# Mutating a minibinder against an EthD domain protein

The binder covered a largely nonpolar helical surface and an adjoining loop on an EthD domain-containing protein from Pseudomonadota. All structures and binding effects described here were computed, not measured.

Target sequence: MVKVCGNYRWKDGARFDQVYYRTEHMRITRELLLPLGLQRLESDETQSAGEPKPGAIVASSNAYFLSLAAAQAALTLAGAKLLVDVPNFTDINPEIHVCAVTRQYHVGE

Starting binder, 69 residues: SSIDERGEERIDLQEFIAEHSEEFRSLQERIFELLQNAKDPEEREKAIELAEQVDKLVDEAVEEYLKNQ

Predicted starting complex, target first:
């Protein structure tokens, strides 16, 4: 299994609309990636006391695919469409990584 | 296109990706560079305009590929 990771690192004066990100942006992401072989989609919101420090990740997403080829196809075909939506929720540039999922462990299995 | 066991249609573009992935990946890399180096809203908007152009190019290339199958 391979995942495409998007991370948003805080910077001074940044804006990040968590509601839009977890609702509208995730809806758009699911619609675009589902026909391209999306297996699982996660979005995350960093939980911490106080204001985020510059460089800390405040939000992230993980999109899972059965293979590296499928993940690369999804990024190639849909990546630009996803980037177009970013200004609607943030002025932070996402970091994009393609990762092999080397181990998944679920308690009780 | 193919259909899984649940009747959902999946787009099979593996041959198209093999032929065009290098071109589109290069354009996306430029978009990421422009976004990372953007210092103000105007530079950020230029990166988004490039993303819209790449999105259009991808859609057109997919349409042309499907016409020739």
């Amino acid at each position: 299994m391979v995942k495409v990771c998007g991370n948003y690192r805080w910077k001074d004066g940044a804006r990040f609309d968590q509601v839009y990100y977890r609702t509208e942006h995730m809806r758009i992401t699911r619609e675009l990636l589902l026909p391209l072989g999306l297996q699982r989609l996660e979005s995350d919101e960093t939980q911490s006391a106080g204001e985020p420090k510059p460089g800390a990740i405040v939000a992230s997403s993980n999109a899972y695919f059965l293979s590296l080829a499928a993940a690369q196809a999804a990024l190639t075909l849909a990546g630009a469409k996803l980037l177009v939506d970013v200004p609607n929720f943030t002025d932070i540039n996402p970091e994009i990584h393609v990762c092999a999922v080397t181990r998944q462990y679920h308690v009780g299995e | 296109s193919s259909i899984d066991e649940r009747g959902e249609e999946r787009i099979d573009l593996q041959e198209f990706i093999a032929e065009h992935s290098e071109e589109f990946r290069s354009l996306q890399e430029r978009i990421f560079e422009l976004l990372q180096n953007a210092k103000d809203p105007e530079e950020r908007e230029k990166a988004i305009e490039l993303a819209e152009q790449v999105d259009k190019l991808v859609d057109e290339a997919v349409e042309e590929y499907l016409k020739n199958q």

The binder's first helix ran across the target from Ala73 toward Asn93, while its second lay against Leu77, Ala80, Lys81 and Val84. Each design was made from the best so far, called the incumbent, and compared with it. Below, mutated positions are the binder's and the residues they touched are the target's.

## I11L and R44K

Ile11, in a loop, grazed Pro35. Arg44 packed on Asp91 and hydrogen-bonded to Asn93 and the Thr90 backbone. Within the binder, these changes decreased its predicted affinity. No reliable pose emerged, perhaps because lysine could not reproduce arginine's spread of hydrogen bonds.

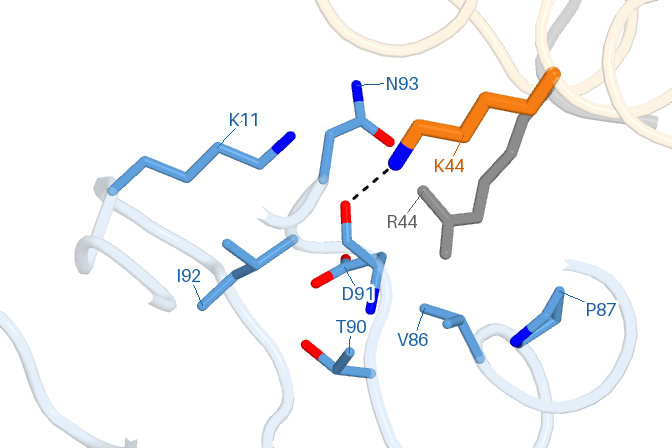
R44K near target Thr90, Asp91 and Asn93, with the old side chain gray, the new one orange and target residues blue. Each close-up shows one of several predicted models, with close polar atoms joined by dashes; a bond that most other predictions lack is treated as absent in the text.

## Q14E, S21Q, F32L and V58A

Gln14 had no steady contact, Ser21 brushed Thr76, Phe32 packed on Leu83 and Ile96, and Val58 on Leu77. This variant's predicted engagement with the target intensified, and it became the incumbent.

The pose shifted. Glu14 reached Ala69, Gln21 hydrogen-bonded to Gln72, and Ala58 stayed on Leu77. Leu32 nestled among Leu83, Val86, Asn93 and Pro94. Elsewhere, binder Ile17 gained Thr76, while Phe16 left Leu77, Leu35 stopped packing on Asn93, and Arg44 lost its Thr90 bond. Smaller side chains at 32 and 58 may have let the helices reseat, though no mutation was isolated.

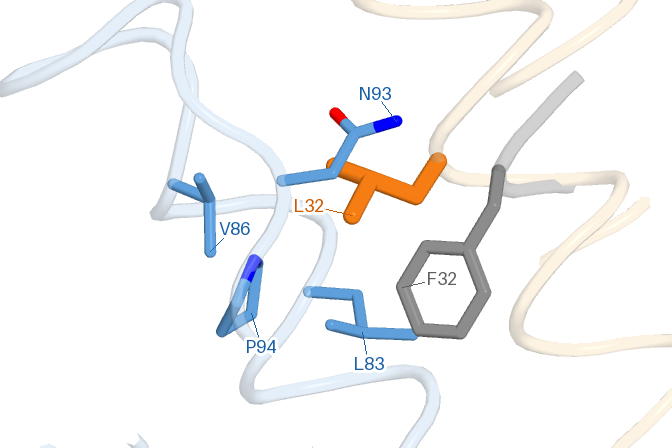
F32L among target Leu83, Val86, Asn93 and Pro94, with the old binder laid onto the new pose.

## I17R, F24I and A58E

Ile17 rested on Ala73, Thr76 and Leu77, Phe24 on Thr76, and Ala58 on Leu77. Owing to these mutations, the modelled complex weakened sharply and lacked a trustworthy pose. Two charges beside nonpolar Leu77 were a plausible cause, since burying a charge strips away its water.

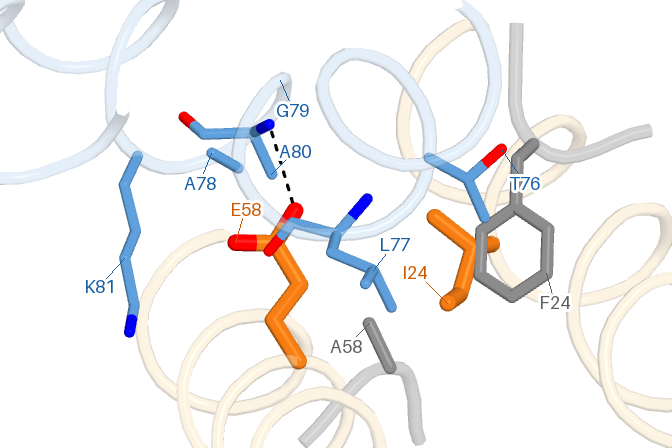
A58E and F24I near target Thr76 and Leu77.

## I31M, L32K, A51L and A58L

Ile31 and Ala51 skimmed Ala80, the latter also Val84. Leu32 occupied the site beside Leu83, and Ala58 touched Leu77. Together the changes greatly decreased predicted affinity, leaving the pose uncertain. Lysine probably suited the greasy site poorly, and the larger leucines may have crowded the second helix.

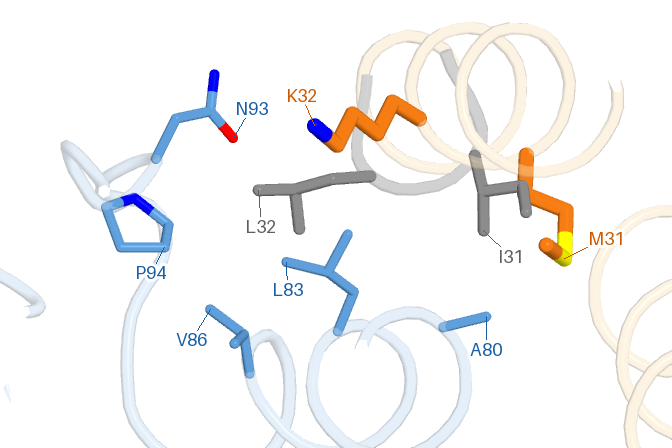
L32K and I31M near target Ala80, Leu83 and Pro94.

## E19S, Q28N, L35A and Q36F

Glu19 had no regular partner. Gln28 hydrogen-bonded to the backbone of Leu75 and Thr76 and packed on Gly79, Ala80 and Leu83. Leu35 touched Val84, while Gln36 lay on Asp91 and bonded to Asn93. Predicted engagement faded badly, with no dependable pose. Asparagine may have been too short to reach the backbone, and alanine too small to cover Val84.

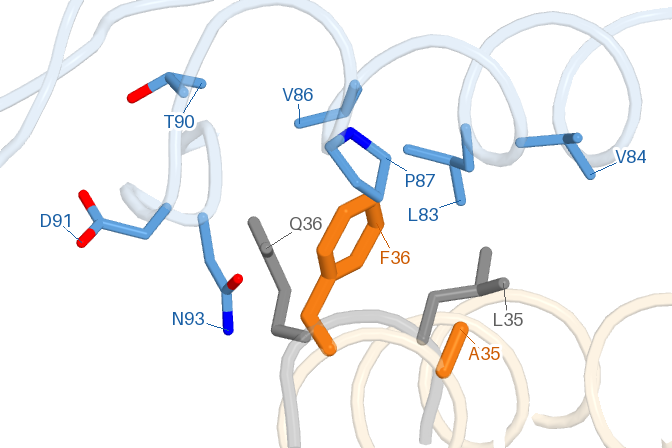
Q36F and L35A near target Val84, Asp91 and Asn93.

## Q21Y, Q28S, Q36K and D55T

The three glutamines hydrogen-bonded to Gln72, the Leu75–Thr76 backbone and Asn93, respectively, and Asp55 lay against Lys81. With these mutations, the computed complex became much weaker and its arrangement unclear. Three polar contacts had been altered at once, so the cause was ambiguous.

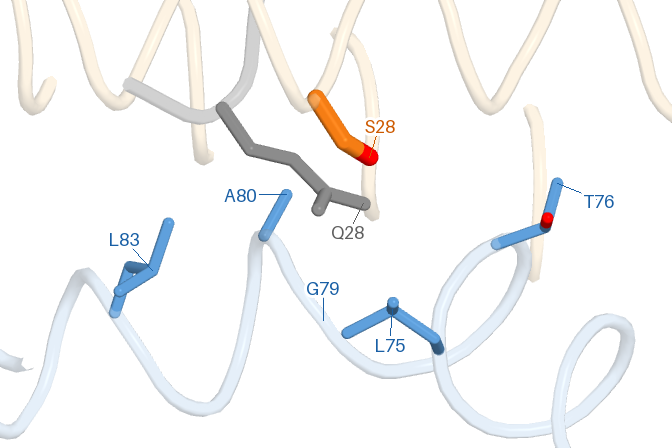
Q28S near target Leu75, Thr76 and Leu83.

## Q36K

Here only Gln36, the partner of Asp91 and Asn93, was replaced. Within the binder, this change greatly decreased predicted affinity, and no convincing pose remained. It could therefore have explained the previous result by itself. Despite the acidic Asp91, the site apparently disfavored lysine, possibly because its charge came close to nonpolar Val86 and Pro87.

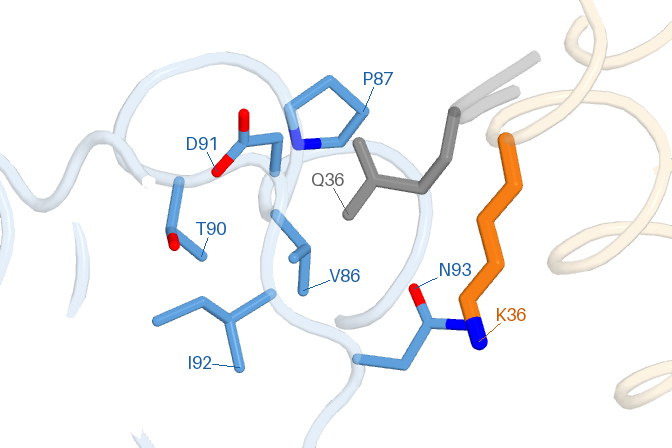
Q36K near target Val86, Pro87, Asp91 and Asn93.

## I17L

Ile17 packed on Ala73, Thr76 and Leu77. The I17L variant's predicted engagement intensified, making it the incumbent. Leu17 kept Ala73 and Leu77 but no longer packed on Thr76, and binder Val54 lost Ala80. The contacts did not explain the gain; leucine's greater preference for helices may have contributed.

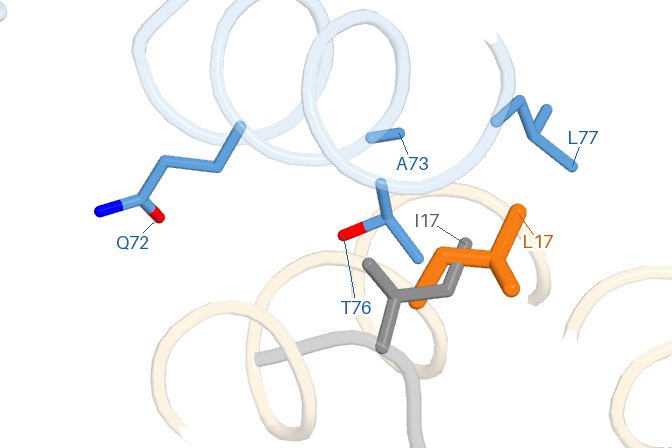
I17L beside target Ala73, Thr76 and Leu77.

## L32F, L35Q, R44F and D55G

Leu32 sat between Leu83 and Pro94, Leu35 on Val84 and Asp55 on Lys81. Arg44 by now only grazed Val84 and Asn88. Owing to this set, the modelled complex weakened severely and could not be placed reliably. Glutamine made a nonpolar contact polar, and flexible glycine may have destabilized the second helix.

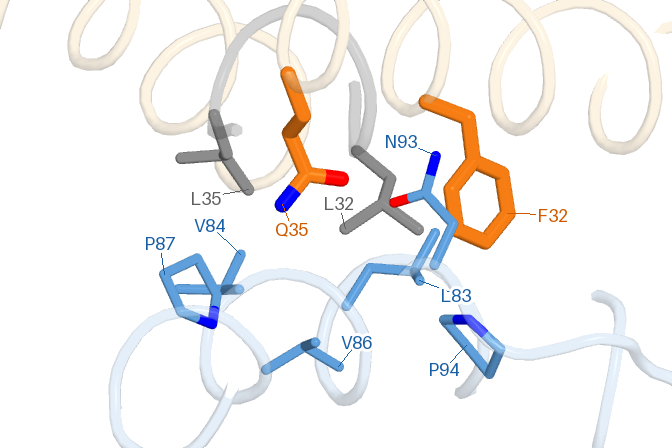
L32F and L35Q near target Leu83, Val84 and Pro94.

## Q28I, L32F and L35F

Gln28 bonded to the Leu75 backbone, while Leu32 and Leu35 covered Leu83 and Val84. These changes cut predicted affinity steeply and left no credible pose. Isoleucine's side chain could not hydrogen-bond, and the two rings may have been too bulky for the incumbent's fit.

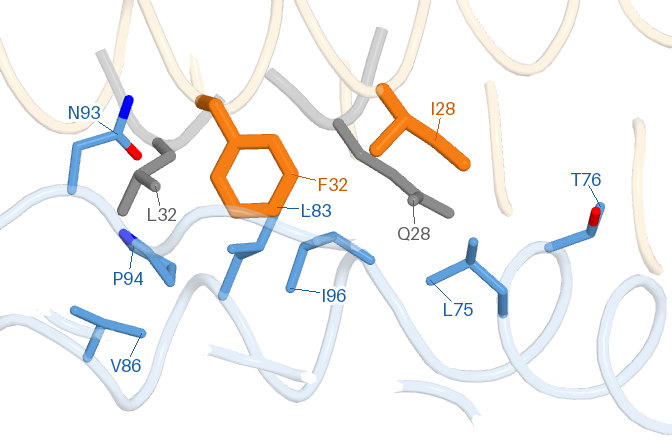
L32F and Q28I near target Leu75, Leu83 and Pro94.

## A18M, R25L and L35Y

Ala18 lay against Ala69 and Gln72, Arg25 against Ile96, and Leu35 against Val84. The variant's computed engagement faded markedly, and its pose was unresolved. Larger side chains at 18 and 35 might have pushed the first helix away.

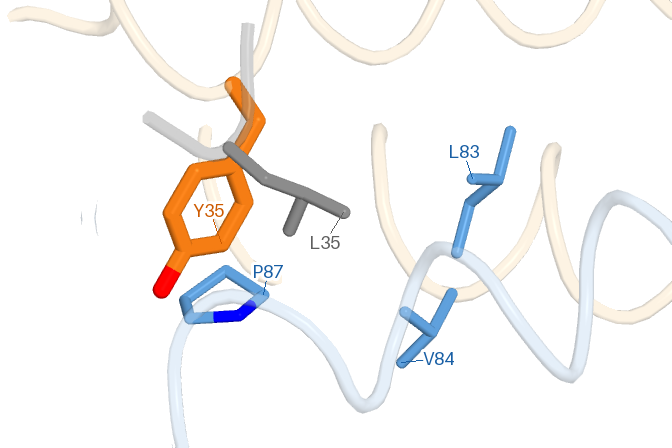
L35Y near target Leu83, Val84 and Pro87.

## E14Q, L17I, Q28Y and L32F

Glu14 touched Ala70 and Ala73, Leu17 touched Ala73 and Leu77, Gln28 held the Leu75 backbone, and Leu32 adjoined Leu83. After these mutations, the predicted complex was far weaker, with no settled pose. Three of them restored starting residues, undoing parts of earlier gains, and tyrosine probably fitted poorly against Gly79 and Ala80.

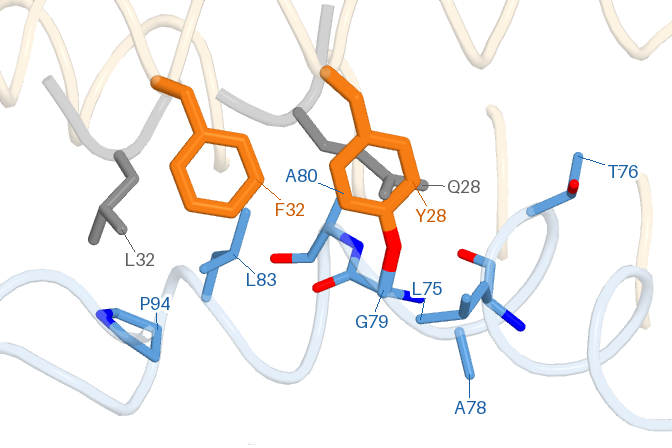
Q28Y and L32F near target Leu75, Gly79, Ala80 and Leu83.

## R10Q, L17E, F24A and L35F

Arg10, in a loop, made no lasting contact. Leu17 covered Ala73 and Leu77, Phe24 covered Thr76, and Leu35 covered Val84. The changes greatly lowered expected affinity, and the binder's placement became doubtful. A charge at 17 and the missing ring at 24 likely spoiled nonpolar packing.

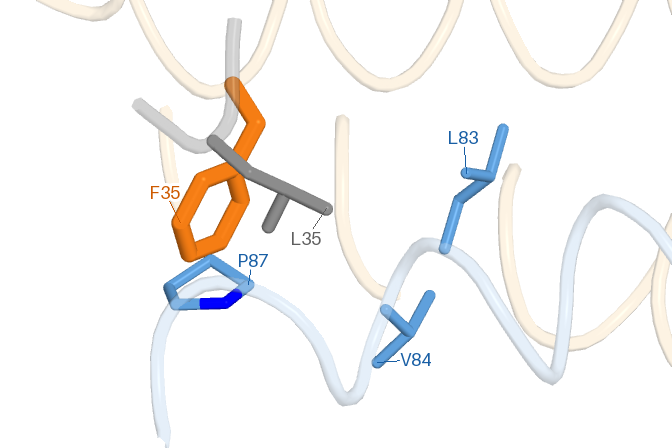
L35F beside target Leu83, Val84 and Pro87.

## R6K, L34A and D55T

Neither Arg6 nor Leu34 steadily touched the target, while Asp55 packed on Lys81. This variant's predicted engagement intensified greatly, and it became the incumbent.

Lys6 and Ala34 stayed out of contact, and Thr55 kept Lys81. Nearby, binder Val54 and Ala58 regained their packing on Ala80 and Leu77. Small, neutral threonine may have let the second helix sit closer, but the credit belonged to all three mutations. D55T had also appeared in a much weaker design, there accompanied by Q36K.

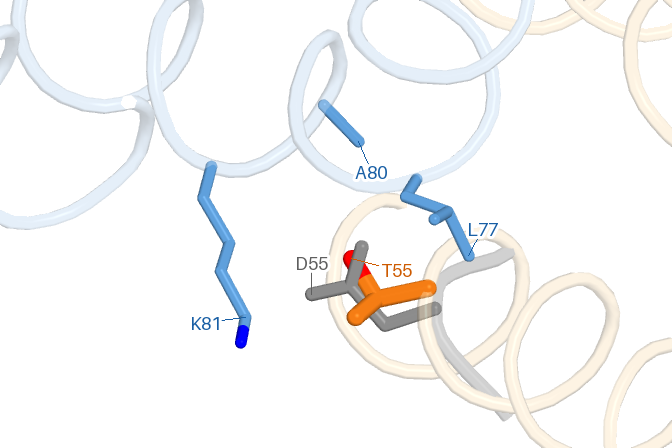
D55T near target Leu77, Ala80 and Lys81.

## R25K and I31V

Arg25 packed on Ile96, and Ile31 only brushed Ala80. Owing to this pair, the modelled complex strengthened, and the design took over as incumbent. Neither new residue made steady contact, so the interface offered no clear explanation.

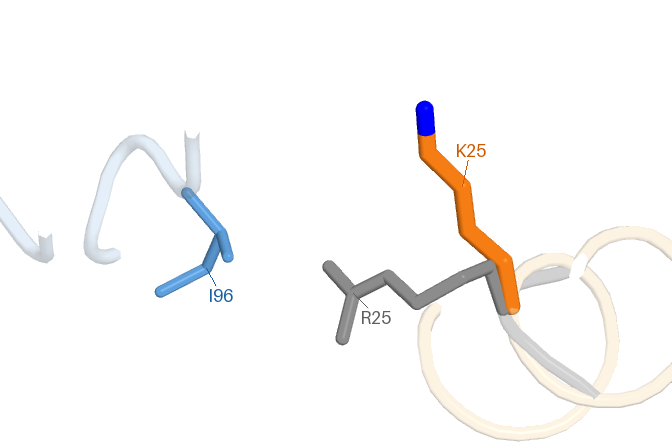
R25K with target Ile96.

## Q28N, L35A and Q36K

Gln28 bonded to the Leu75 backbone, Leu35 packed on Leu83 and Val84, and Gln36 bonded to Asn93 and the Ile92 backbone. These changes sharply decreased predicted affinity and gave no reliable pose. Q36K had been damaging alone, so the effect of the two shortened side chains remained uncertain.

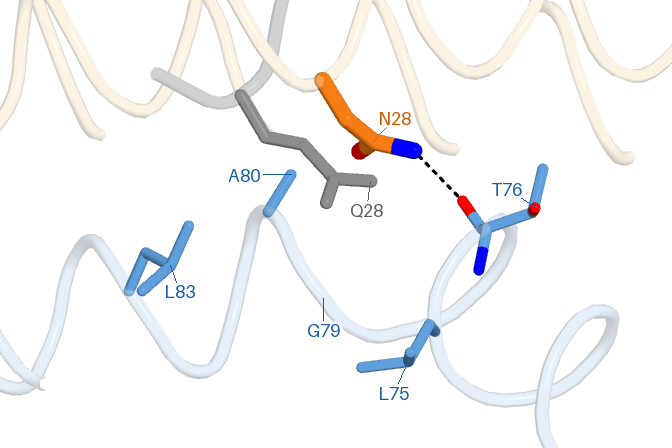
Q28N near target Leu75, Gly79 and Leu83.

## R44S and T55F

Arg44 lightly touched Val84, Pro87 and Asn88, and Thr55 rested on Lys81. Predicted engagement faded steeply, leaving the pose undetermined. Phenylalanine may have been too large at 55, although the loss of arginine could also have mattered.

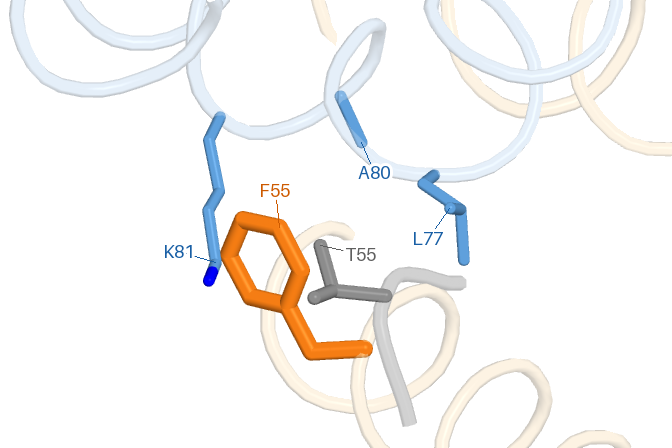
T55F near target Leu77, Ala80 and Lys81.

## F24S and Q28T

Phe24 covered Thr76, and Gln28 reached the Leu75 backbone. Owing to these mutations, the computed complex weakened greatly and had no dependable pose. Both replacements were shorter and probably left the middle of the interface underpacked.

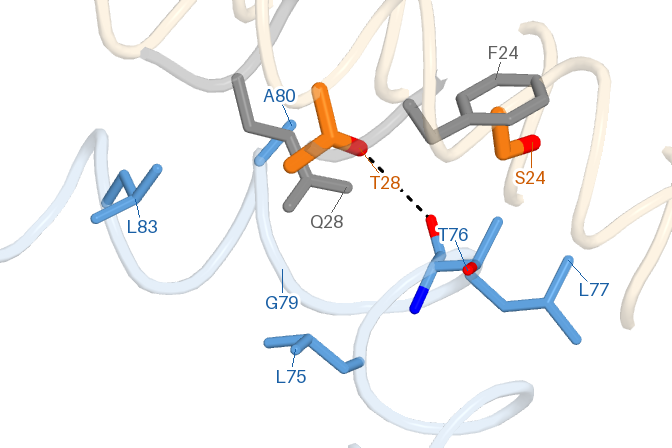
Q28T and F24S near target Leu75, Thr76 and Leu83.

## Q21S, E23V, Q36M and E45K

Gln21 packed on Gln72, and neither Glu23 nor Glu45 had a steady partner. Gln36 lay on Asp91 and bonded to Ile92 and Asn93. Within the binder, these changes increased predicted affinity, giving a new incumbent.

Ser21 kept Gln72, while Val23 and Lys45 remained out of contact. Met36 packed across Val86, Pro87, Asp91, Ile92 and Asn93. Binder Leu17 lost a backbone hydrogen bond involving Thr76, and Leu32 lost Val86. Broader packing by flexible, uncharged methionine may have made up for glutamine's hydrogen bonds, though Q36M was not tested alone.

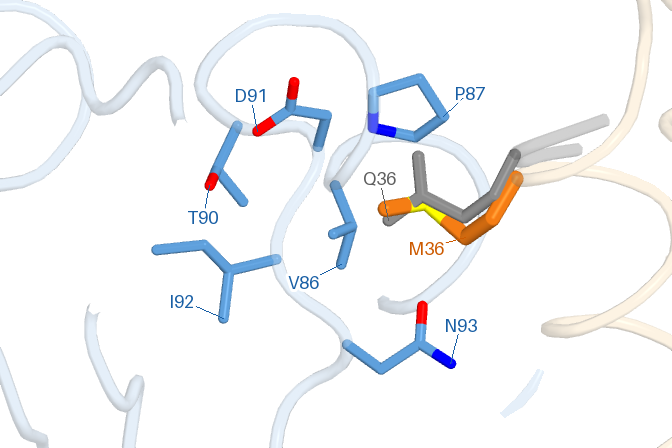
Q36M among target Val86, Pro87, Asp91, Ile92 and Asn93.

## The resulting binder

That last incumbent was the best overall, with a confidently modelled interface and predicted binding far better than the start's.

Final sequence: SSIDEKGEERIDLEEFLAEHSEVFKSLQERVLEALMNAKDPEERKKAIELAEQVTKLADEAVEEYLKNQ

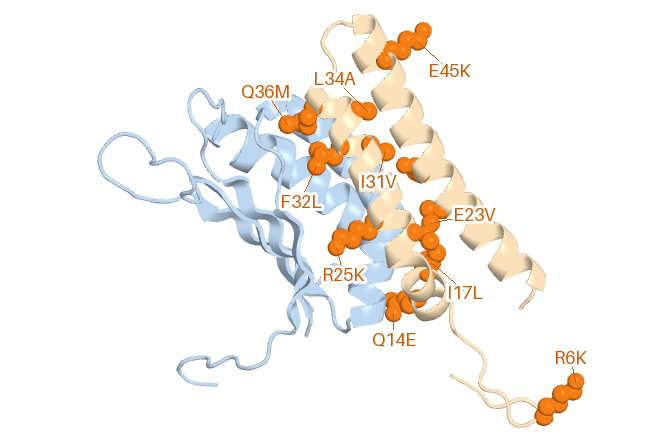
The final complex, with the target pale blue, the binder pale orange and side chains that differ from the start as orange spheres.

## What the target wants

The predictions favored mostly nonpolar packing around one hydrogen bond, from binder Gln28 to the target's Leu75 backbone. On the first helix they favored Leu17 over Ala73 and Leu77, Phe24 on Thr76, Leu32 by Leu83 and Pro94, and Leu35 on Leu83 and Val84. Position 36 suited a long, neutral side chain, methionine or glutamine, against the Asp91–Asn93 loop. Binder Glu14, Ala18 and Ser21 covered the target's Ala69–Ala73 end. On the second helix, compact Val54, Thr55 and Ala58 fitted against Ala80, Lys81 and Leu77.

Lysine at 36 was the clearest thing to avoid. The predictions also disfavored designs that replaced Phe24, Gln28 or Leu35, put charges at 17, 32 or 58, returned phenylalanine to 32, or added bulk at 55 or 58. Those mutations always came in groups, so their individual costs remained inferences.